# Building a minibinder against DNA polymerase III subunit chi

The target here was DNA polymerase III subunit chi from Pseudovibrio, a small protein of the bacterial replication machinery. The chosen site poses a mixed chemical problem. Its helices and strands offer greasy and aromatic side chains, which reward close, water-excluding contact, but arginine and lysines sit among them. A binder has to cover the greasy part without burying those positive charges unpaired.

Everything below, structures and outcomes alike, was computed from predicted models of the interface rather than measured, so whether any of these designs really binds is unknown.

Target sequence: MEEVLFYQLSKYPLEQALPVLLQKCLERDWAVVVEFGSKERRDALNAHLWSFSEEAFLPHGTKEDGFEEAQPIYLTCEGDSPNLPAVRFCVDRAPMREATGYERIIYMFDGNDPEALSEARKCWLDAKKTPFALTYWAQTDAGGWEKKAEQNNNKTAT

Starting 85-residue minibinder: MSRKLKKLEEAGFSEEQLEEFLIFFSEELEELGVPISEKQVKEYLKEAGGDPLDAFILMIMSAGGLSTKELDKAFEKALKKVRSQ

Modelled complex:
């Protein structure tokens, strides 16, 4: 079942939000790809994930680390997905990818960045034209997530 | 579940009333430091193919730095203004 999820960051940064979502994916035995808009951001997040939380170890790698097909979390700046992921994260203004073949496409954007916001509005309108389940989440004052909109979420009920 | 979208859908507003709502909502957002002009509201409507509910979502995205409580207050004030027309 293909879902498209928009996550608007406003209260705390990608570095805090992304690892939590990645951990949830791994708990479901889902392989993940994370596509970044820039190599600098990918490399910074790559380093951050190694030091994230003593309770959680998020096994991940880049193309430069090798063994791409075996990475539970693959970090990239391109449209590749050699680990055959169930979930694709599009972060740091990475382009939104076709949802066909994924359990989830997750588009995370910085709600405090006017350019990211403009791109997110366009991506949202484009996603609304598709038959995929679509959900928009925004950060709450308490640091969690609140659902702001959804579409087609009932079409998968049979 | 989006409570605000559901409230707008269930309000029984005409398309004209929904467009009035968007303008009142933008005025409330401007008072909270999110300057969305009437011209920008019309541009969001055009981007949304004339659908006021889609334009509302674009406005919510543009106001994503506001707290949930601030958004709730602005939303309810705009609803009351339409209903008092």
């Amino acid at each position: 079942m293909e879902e498209v999820l928009f996550y608007q960051l406003s209260k705390y940064p990608l570095e805090q939000a992304l690892p939590v979502l990645l951990q949830k994916c791994l708990e479901r035995d889902w392989a993940v790809v994370v596509e970044f808009g820039s190599k600098e951001r990918r490399d910074a997040l790559n380093a951050h994930l190694w030091s994230f939380s003593e309770e959680a170890f998020l096994p991940h790698g880049t193309k430069e680390d090798g063994f791409e097909e075996a990475q539970p979390i693959y970090l990239t700046c391109e449209g590749d997905s050699p680990n055959l992921p169930a979930v694709r994260f599009c972060v740091d203004r990475a382009p939104m990818r076709e949802a066909t073949g994924y359990e989830r496409i997750i588009y995370m954007f910085d709600g405090n960045d006017p350019e990211a916001l403009s791109e997110a509005r366009k991506c949202w309108l484009d996603a609304k034209k598709t038959p995929f389940a679509l959900t928009y989440w925004a950060q709450t004052d308490a640091g969690g997530w609140e659902k702001k909109a959804e579409q087609n979420n009932n079409k998968t009920a049979t | 579940m989006s409570r605000k979208l559901k409230k707008l859908e269930e309000a029984g507003f005409s398309e004209e009333q929904l467009e009035e709502f968007l303008i009142f909502f933008s005025e409330e957002l401007e008072e909270l430091g999110v300057p969305i002009s009437e011209k920008q509201v019309k541009e969001y409507l055009k981007e949304a193919g004339g659908d006021p509910l889609d334009a509302f979502i674009l406005m919510i995205m543009s106001a994503g730095g506001l707290s949930t409580k601030e958004l709730d207050k602005a939303f309810e004030k705009a609803l009351k203004k339409v209903r008092s027309q």

In the starting model, the binder's helix 4 did much of the work. Its Ile57, Leu58, Ile60 and Met61 lay against a surface that included the target's Arg121, Trp124, Leu125 and Tyr136, while its Asp54 formed a salt bridge with the target's Lys128. The binder's Tyr44, on helix 3, packed against the target's Arg121. Toward the edge, the binder's Leu5 touched the target's Ala149, and its Thr68 hydrogen-bonded to the target's Glu146.

## K4M

Lys4 sits on the binder's helix 1 and had no lasting contact with the target. This mutation replaced its charged side chain with a greasy one.

The variant was predicted to be neutral, and the working design stayed as it was. Met4 found no lasting contact either. The backbone hydrogen bond from the binder's Gly65 to the target's Lys11 disappeared, with no visible cost. Probably the side chain at position 4 matters little because the interface doesn't use it.

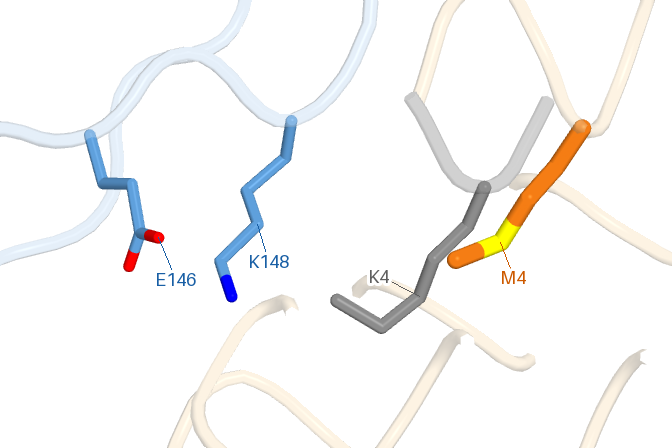
Close-up of K4M near the target's Glu146 and Lys148, with the old side chain in gray, the new one in orange and the target's residues in blue. Here and below, any dashes link polar atoms that lie close in one sampled model; the description keeps to bonds found in a majority of the models.

## L66R

Leu66 lies in the loop after the binder's helix 4, where it only grazed the target's Lys11. The mutation put a long, positive side chain there.

Predicted affinity was essentially unchanged, so Leu66 was kept. Arg66 made a hydrogen bond to the target's Lys148, but through its backbone, and the binder's Ile60 also came to rest on that lysine. The Gly65 bond to the target's Lys11 was lost. The gains and the loss may simply have offset each other.

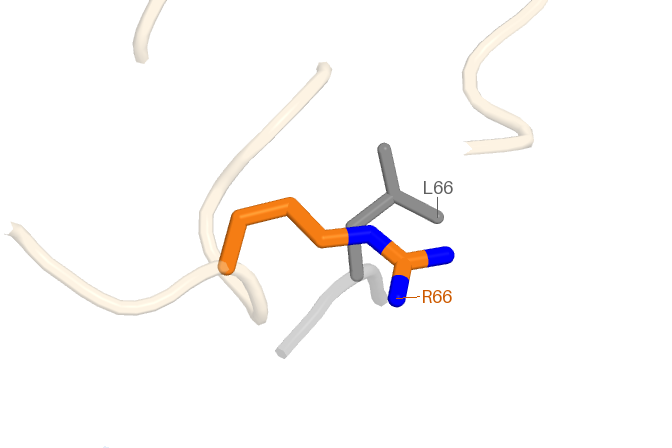
Close-up of L66R, where no target residue is close enough to be drawn.

## I57K/L58A

Both residues belong to the binder's helix 4. Ile57 packed against the target's Trp124, Tyr136 and Ala149, and Leu58 against its Arg121 and Leu125. One mutation introduced a charge, and the other cut a side chain short.

The variant was expected to be a far weaker binder and was dropped. The model no longer gave a trustworthy placement, so there were no new contacts to interpret. Losing greasy surface at two neighboring positions is a likely reason, but the pair can't show which mutation did more harm.

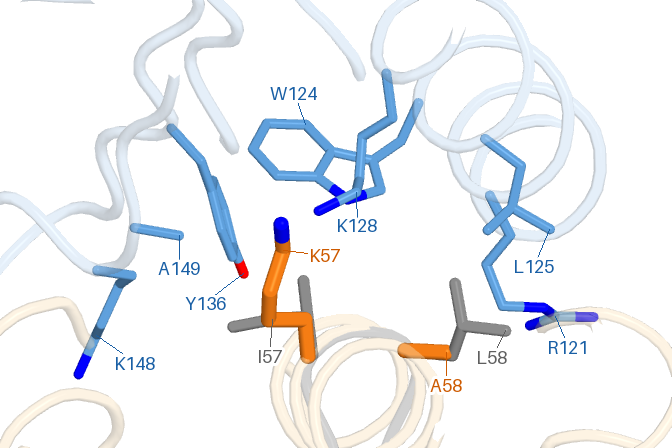
Close-up of I57K/L58A laid onto the working design's pose, with the target's Arg121, Trp124, Leu125, Lys128, Tyr136, Lys148 and Ala149.

## L58F

This mutation returned to Leu58 alone, which packed against the target's Arg121 and Leu125, and exchanged it for an aromatic residue.

The modelled interface improved greatly, and L58F was carried forward into the working design. Phe58 packed against the same two target residues. Around it, the binder's Glu47 now packed on the target's Arg121, Asp51 formed a salt bridge with its Lys128, and Ser2 reached its Glu150, although Met61 lost its contact with Arg121. The larger, flat ring probably covers this greasy and positive patch better than leucine did.

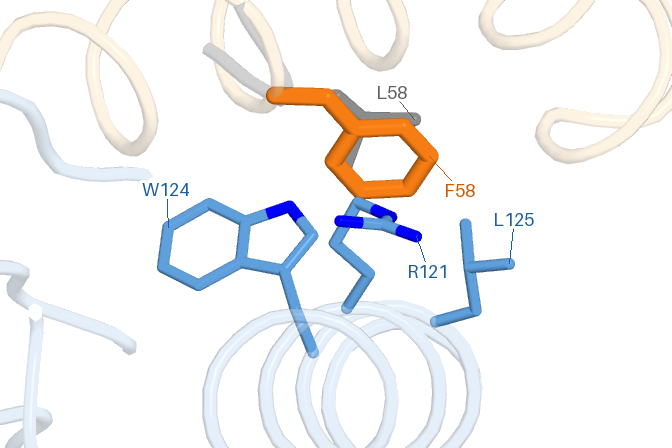
Close-up of L58F with the target's Arg121, Trp124 and Leu125.

## Y44R/F58E

The binder's Tyr44 packed on the target's Arg121, and the new Phe58 on Arg121 and Leu125. Here both aromatic residues became charged, one positive and one negative.

This was a far poorer predicted binder, and the working design kept both aromatics. No reliable arrangement emerged from the model. Arg44 would bring a positive charge toward the target's own arginine, a plausible contributor, but the two effects can't be separated.

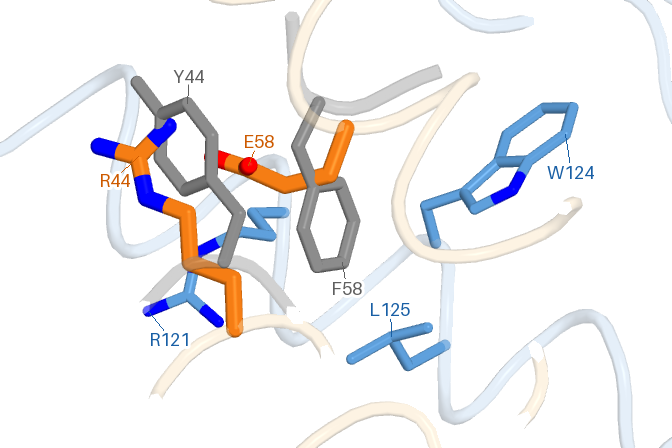
Close-up of Y44R/F58E with the target's Arg121, Trp124 and Leu125.

## D51L/F58W

Asp51, in the loop before the binder's helix 4, held a salt bridge with the target's Lys128. Phe58 packed on the target's Arg121 and Leu125. The variant removed the acid and enlarged the aromatic side chain.

Predicted affinity was far lower, so neither mutation was kept. The predicted complex lost its definition, leaving no contacts to compare. Leucine can't pair with a lysine's charge, which may explain part of the drop, but whether tryptophan alone would be tolerated at position 58 remains open.

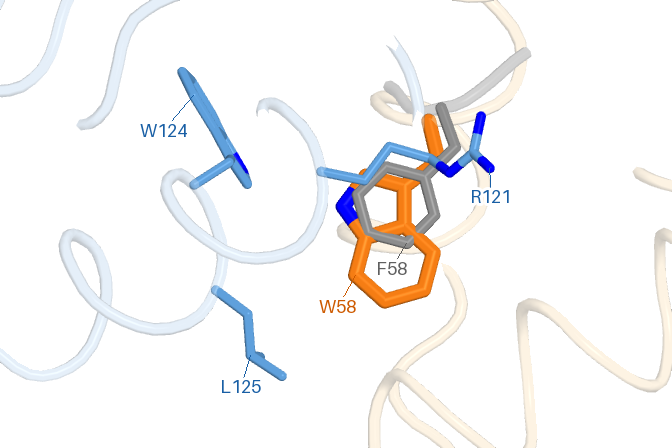
Close-up of F58W from this variant, with the target's Arg121, Trp124 and Leu125.

## F58K

This variant changed only Phe58, swapping the ring that packed on the target's Arg121 and Leu125 for a flexible, positively charged chain.

The mutation was predicted to be strongly deleterious, and Phe58 stayed. The model could not place the binder with any assurance. Because nothing else changed, the loss belongs to this position. Lysine gives up the aromatic surface and adds positive charge near the target's arginine, which is the likely reason.

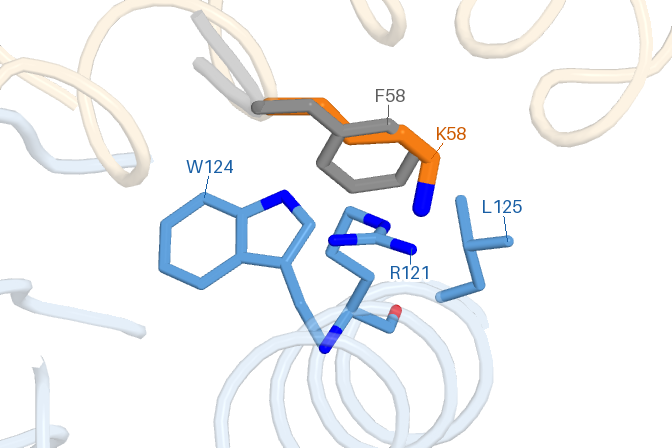
Close-up of F58K laid onto the working design's pose, with the target's Arg121, Trp124 and Leu125.

## Y44L/E47D

These two residues share the binder's helix 3 and both met the target's Arg121: Tyr44 by packing, Glu47 by packing and a salt bridge. The mutations removed a ring and shortened an acid.

The variant was expected to be a plainly weaker binder, and the working design was unchanged. Leu44 only brushed the target's Arg121, while Asp47 lost it and lightly met Leu125 instead. New hydrogen bonds to Arg121 from Phe58's backbone and from Ser62 evidently did not compensate. The shorter acid probably no longer reached the arginine, though the blame can't be divided between the two mutations.

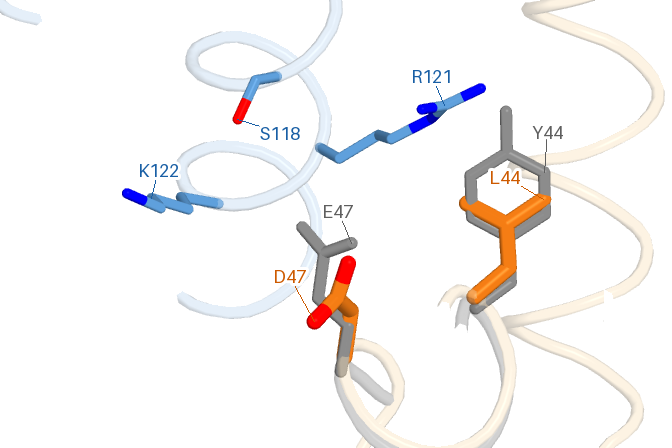
Close-up of Y44L/E47D with the target's Ser118, Arg121 and Lys122.

## L66M

In the working design, the backbone of the binder's Leu66 hydrogen-bonded to the target's Lys148. This mutation exchanged one greasy side chain for another.

It was predicted to be neutral and was not carried forward. Met66 made no lasting contact, so even the backbone bond to Lys148 was gone. That bond seems to have contributed little.

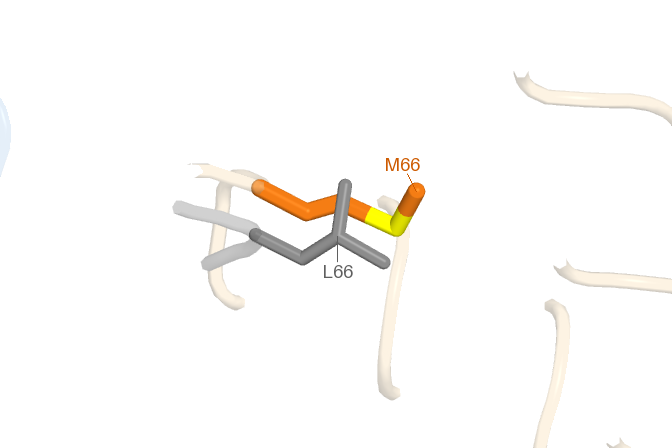
Close-up of L66M, where no target residue is close enough to be drawn.

## L5M

Leu5, on the binder's helix 1, now only skimmed the target's Glu150 and Gln151. Methionine is similarly greasy but more flexible.

The change made no real difference to the predicted binding, and Leu5 was retained. Met5 lightly touched the target's Gln151 alone. With so little contact before or after, a small effect is unsurprising.

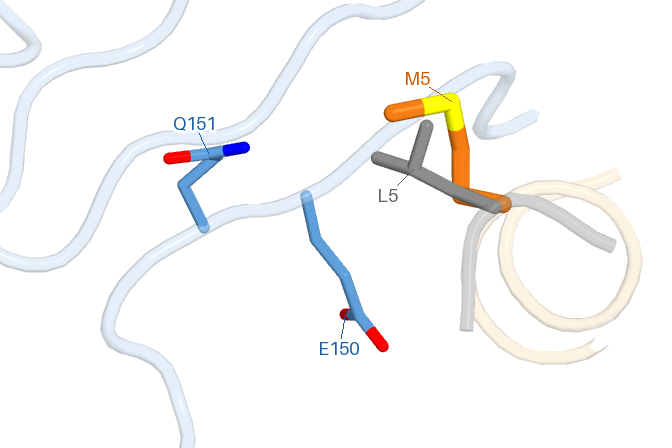
Close-up of L5M with the target's Glu150 and Gln151.

## I57V

Ile57, on the binder's helix 4, packed against the target's Trp124. Valine keeps the greasy, branched character but is slightly smaller.

Predicted affinity held level, and the working design kept isoleucine. Val57 packed on the target's Trp124 and also on Tyr136, while contacts to Lys148 from the binder's Met1 and Leu66 fell away. The similar chemistry of the two side chains probably explains the tie.

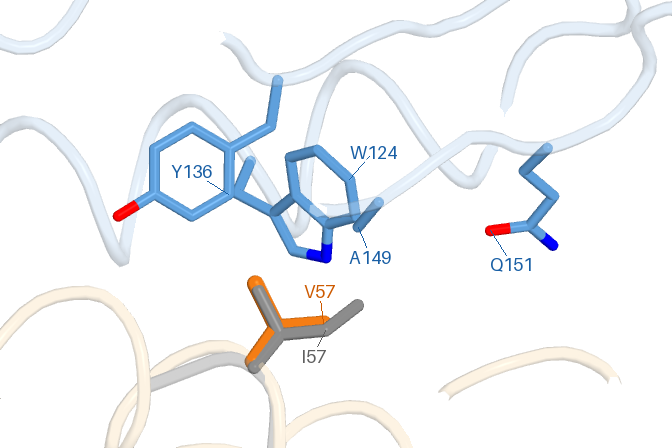
Close-up of I57V with the target's Trp124, Tyr136, Ala149 and Gln151.

## A48G/F58L

Ala48, on the binder's helix 3, lightly touched the target's Leu125. Phe58 packed on the target's Arg121 and Leu125. The variant trimmed the first to glycine and returned the second to the leucine of the starting design.

The modelled interface deteriorated sharply, and both mutations were left out. Gly48 and Leu58 kept the same target neighbors as their predecessors, but the binder's Glu47 lost its packing and salt bridge with Arg121. Met61 and Ser62 picked up contacts with that arginine instead. The result agrees with the earlier gain from Phe58, though glycine's share is unknown.

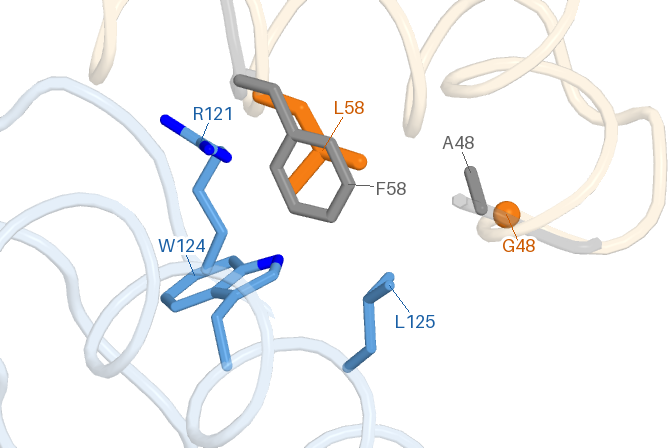
Close-up of A48G/F58L with the target's Arg121, Trp124 and Leu125.

## M61R

Met61, on the binder's helix 4, packed among the target's Phe109, Trp124 and Tyr136, and its backbone hydrogen-bonded to the target's Gln8. Arginine brought length and a positive charge.

This was a far poorer predicted binder, so Met61 remained. The model offered no dependable position for the complex. A charged side chain is probably a bad match for that aromatic pocket, and here the mutation stood alone.

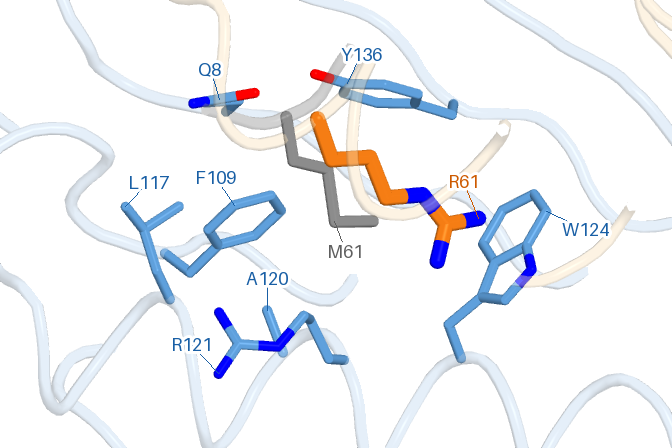
Close-up of M61R laid onto the working design's pose, with the target's Gln8, Phe109, Leu117, Ala120, Arg121, Trp124 and Tyr136.

## S2D

Ser2, near the start of the binder's chain, packed on the target's Ala149 and Glu150. The mutation gave it a negative charge.

It was predicted to be neutral, and serine stayed. Asp2 packed on the target's Lys148, displacing the contact that the binder's Met1 had made there. One contact appears to have been traded for another.

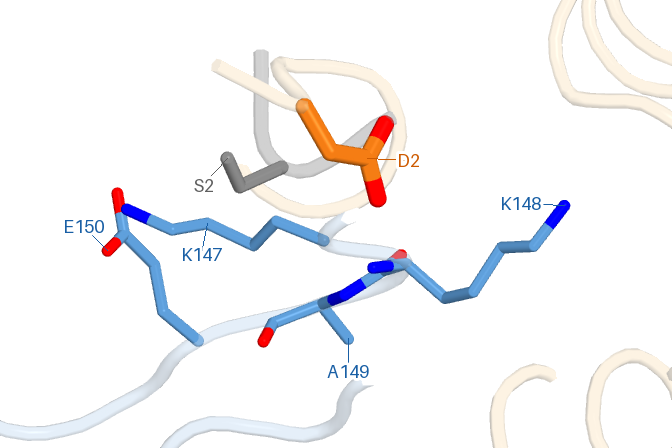
Close-up of S2D with the target's Lys147, Lys148, Ala149 and Glu150.

## E47R/M61K

Glu47 packed on and formed a salt bridge with the target's Arg121. Met61 packed on the target's Phe109, Trp124 and Tyr136, with its backbone bonded to Gln8. Both became positively charged.

The variant was expected to be a much weaker binder and was rejected. Once more, the prediction gave no firm placement. Arg47 would set like charges against each other at Arg121, a likely problem, but the two mutations were not tested apart.

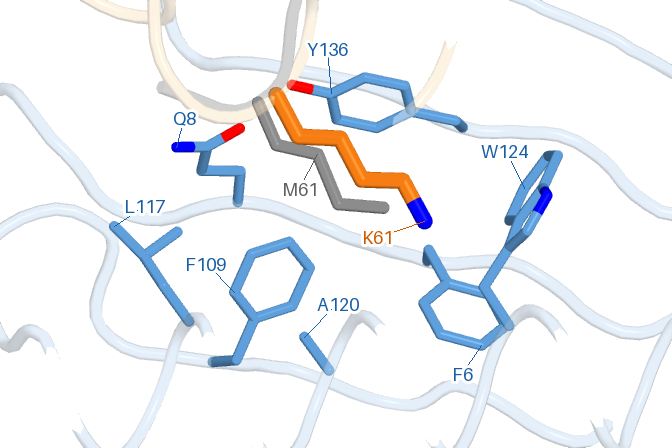
Close-up of M61K from this variant laid onto the working design's pose, with the target's Phe6, Gln8, Phe109, Leu117, Ala120, Trp124 and Tyr136.

## S26Q/T68N

Ser26, on the binder's helix 2, had no lasting contact with the target. Thr68, on helix 5, packed on and hydrogen-bonded to the target's Glu146, and also bonded to its Lys148. Both mutations kept the side chains polar and uncharged.

This was a better predicted binder by a clear margin, and both mutations joined L58F in the working design. Gln26 still made no lasting contact. Asn68 kept its links to the target's Glu146 and Lys148, and its side chain added a hydrogen bond to the backbone of Lys147. That extra polar contact may account for the gain, but the pair was never split.

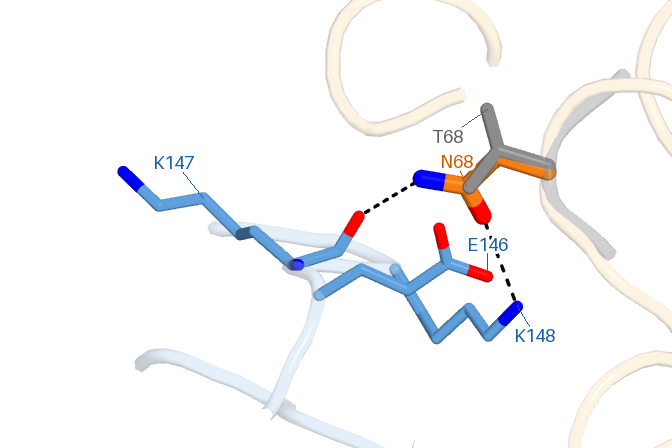
Close-up of T68N from this variant, with the target's Glu146, Lys147 and Lys148.

## E47Q/D54Y

The binder's Glu47 held its salt bridge with the target's Arg121, and Asp54 held one with Lys128 while also packing on Leu125. Both acids were replaced by uncharged residues.

Predicted affinity was far lower, and the acids stayed. Gln47 still hydrogen-bonded to Arg121, and Tyr54 still packed on Leu125 and Lys128, but both salt bridges were gone, as was the one from the binder's Asp51 to Lys128. Lost charge pairing is the likely cause, shared between the mutations in unknown proportion.

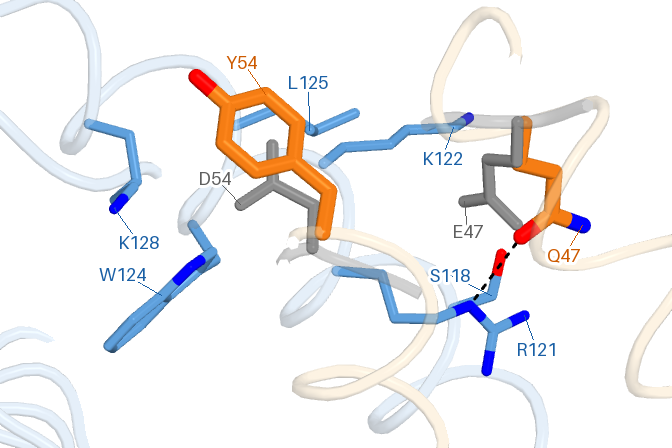
Close-up of E47Q/D54Y with the target's Ser118, Arg121, Lys122, Trp124, Leu125 and Lys128.

## The best design

The best design overall was the one carrying L58F, S26Q and T68N, and it was predicted to be a far stronger binder than the starting design.

Final sequence: MSRKLKKLEEAGFSEEQLEEFLIFFQEELEELGVPISEKQVKEYLKEAGGDPLDAFIFMIMSAGGLSNKELDKAFEKALKKVRSQ

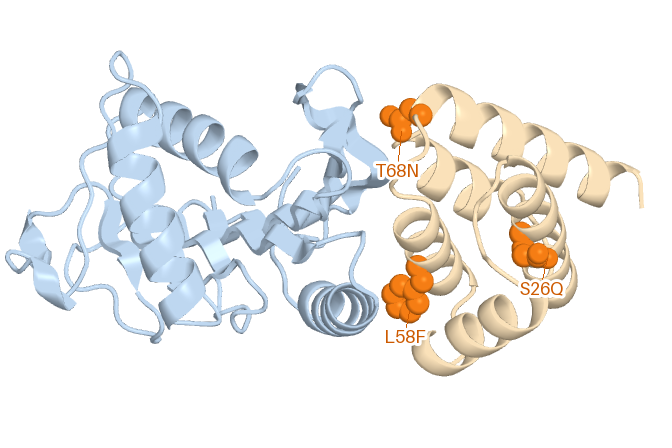
The whole final complex, with the target in pale blue, the binder in pale orange and the side chains that differ from the start as orange spheres.

## What this target wants from a binder

The predictions favor a greasy center on the binder's helix 4. Position 58 was the most informative: phenylalanine far outperformed leucine against the target's Arg121 and Leu125, and lysine alone was strongly deleterious. Alanine, glutamate and tryptophan also failed there, but only alongside other mutations. Position 61 favored methionine against the target's Trp124 and Tyr136, with arginine alone causing a large loss. Position 57 accepted isoleucine or valine.

Around that center, the predictions favor acids facing the target's positive charges: Glu47 toward Arg121, and Asp51 and Asp54 toward Lys128. Every variant that replaced one of them lost ground, though always with a second mutation. Tyr44 beside Arg121 deserves the same cautious respect. At position 68, a polar side chain suits the target's Glu146 to Lys148 stretch, with asparagine looking promising but unproven on its own.

Positions 2, 4, 5 and 66 tolerated the changes tried, so they look like poor places to seek large gains. What the predictions most clearly advise against is positive charge in the greasy center.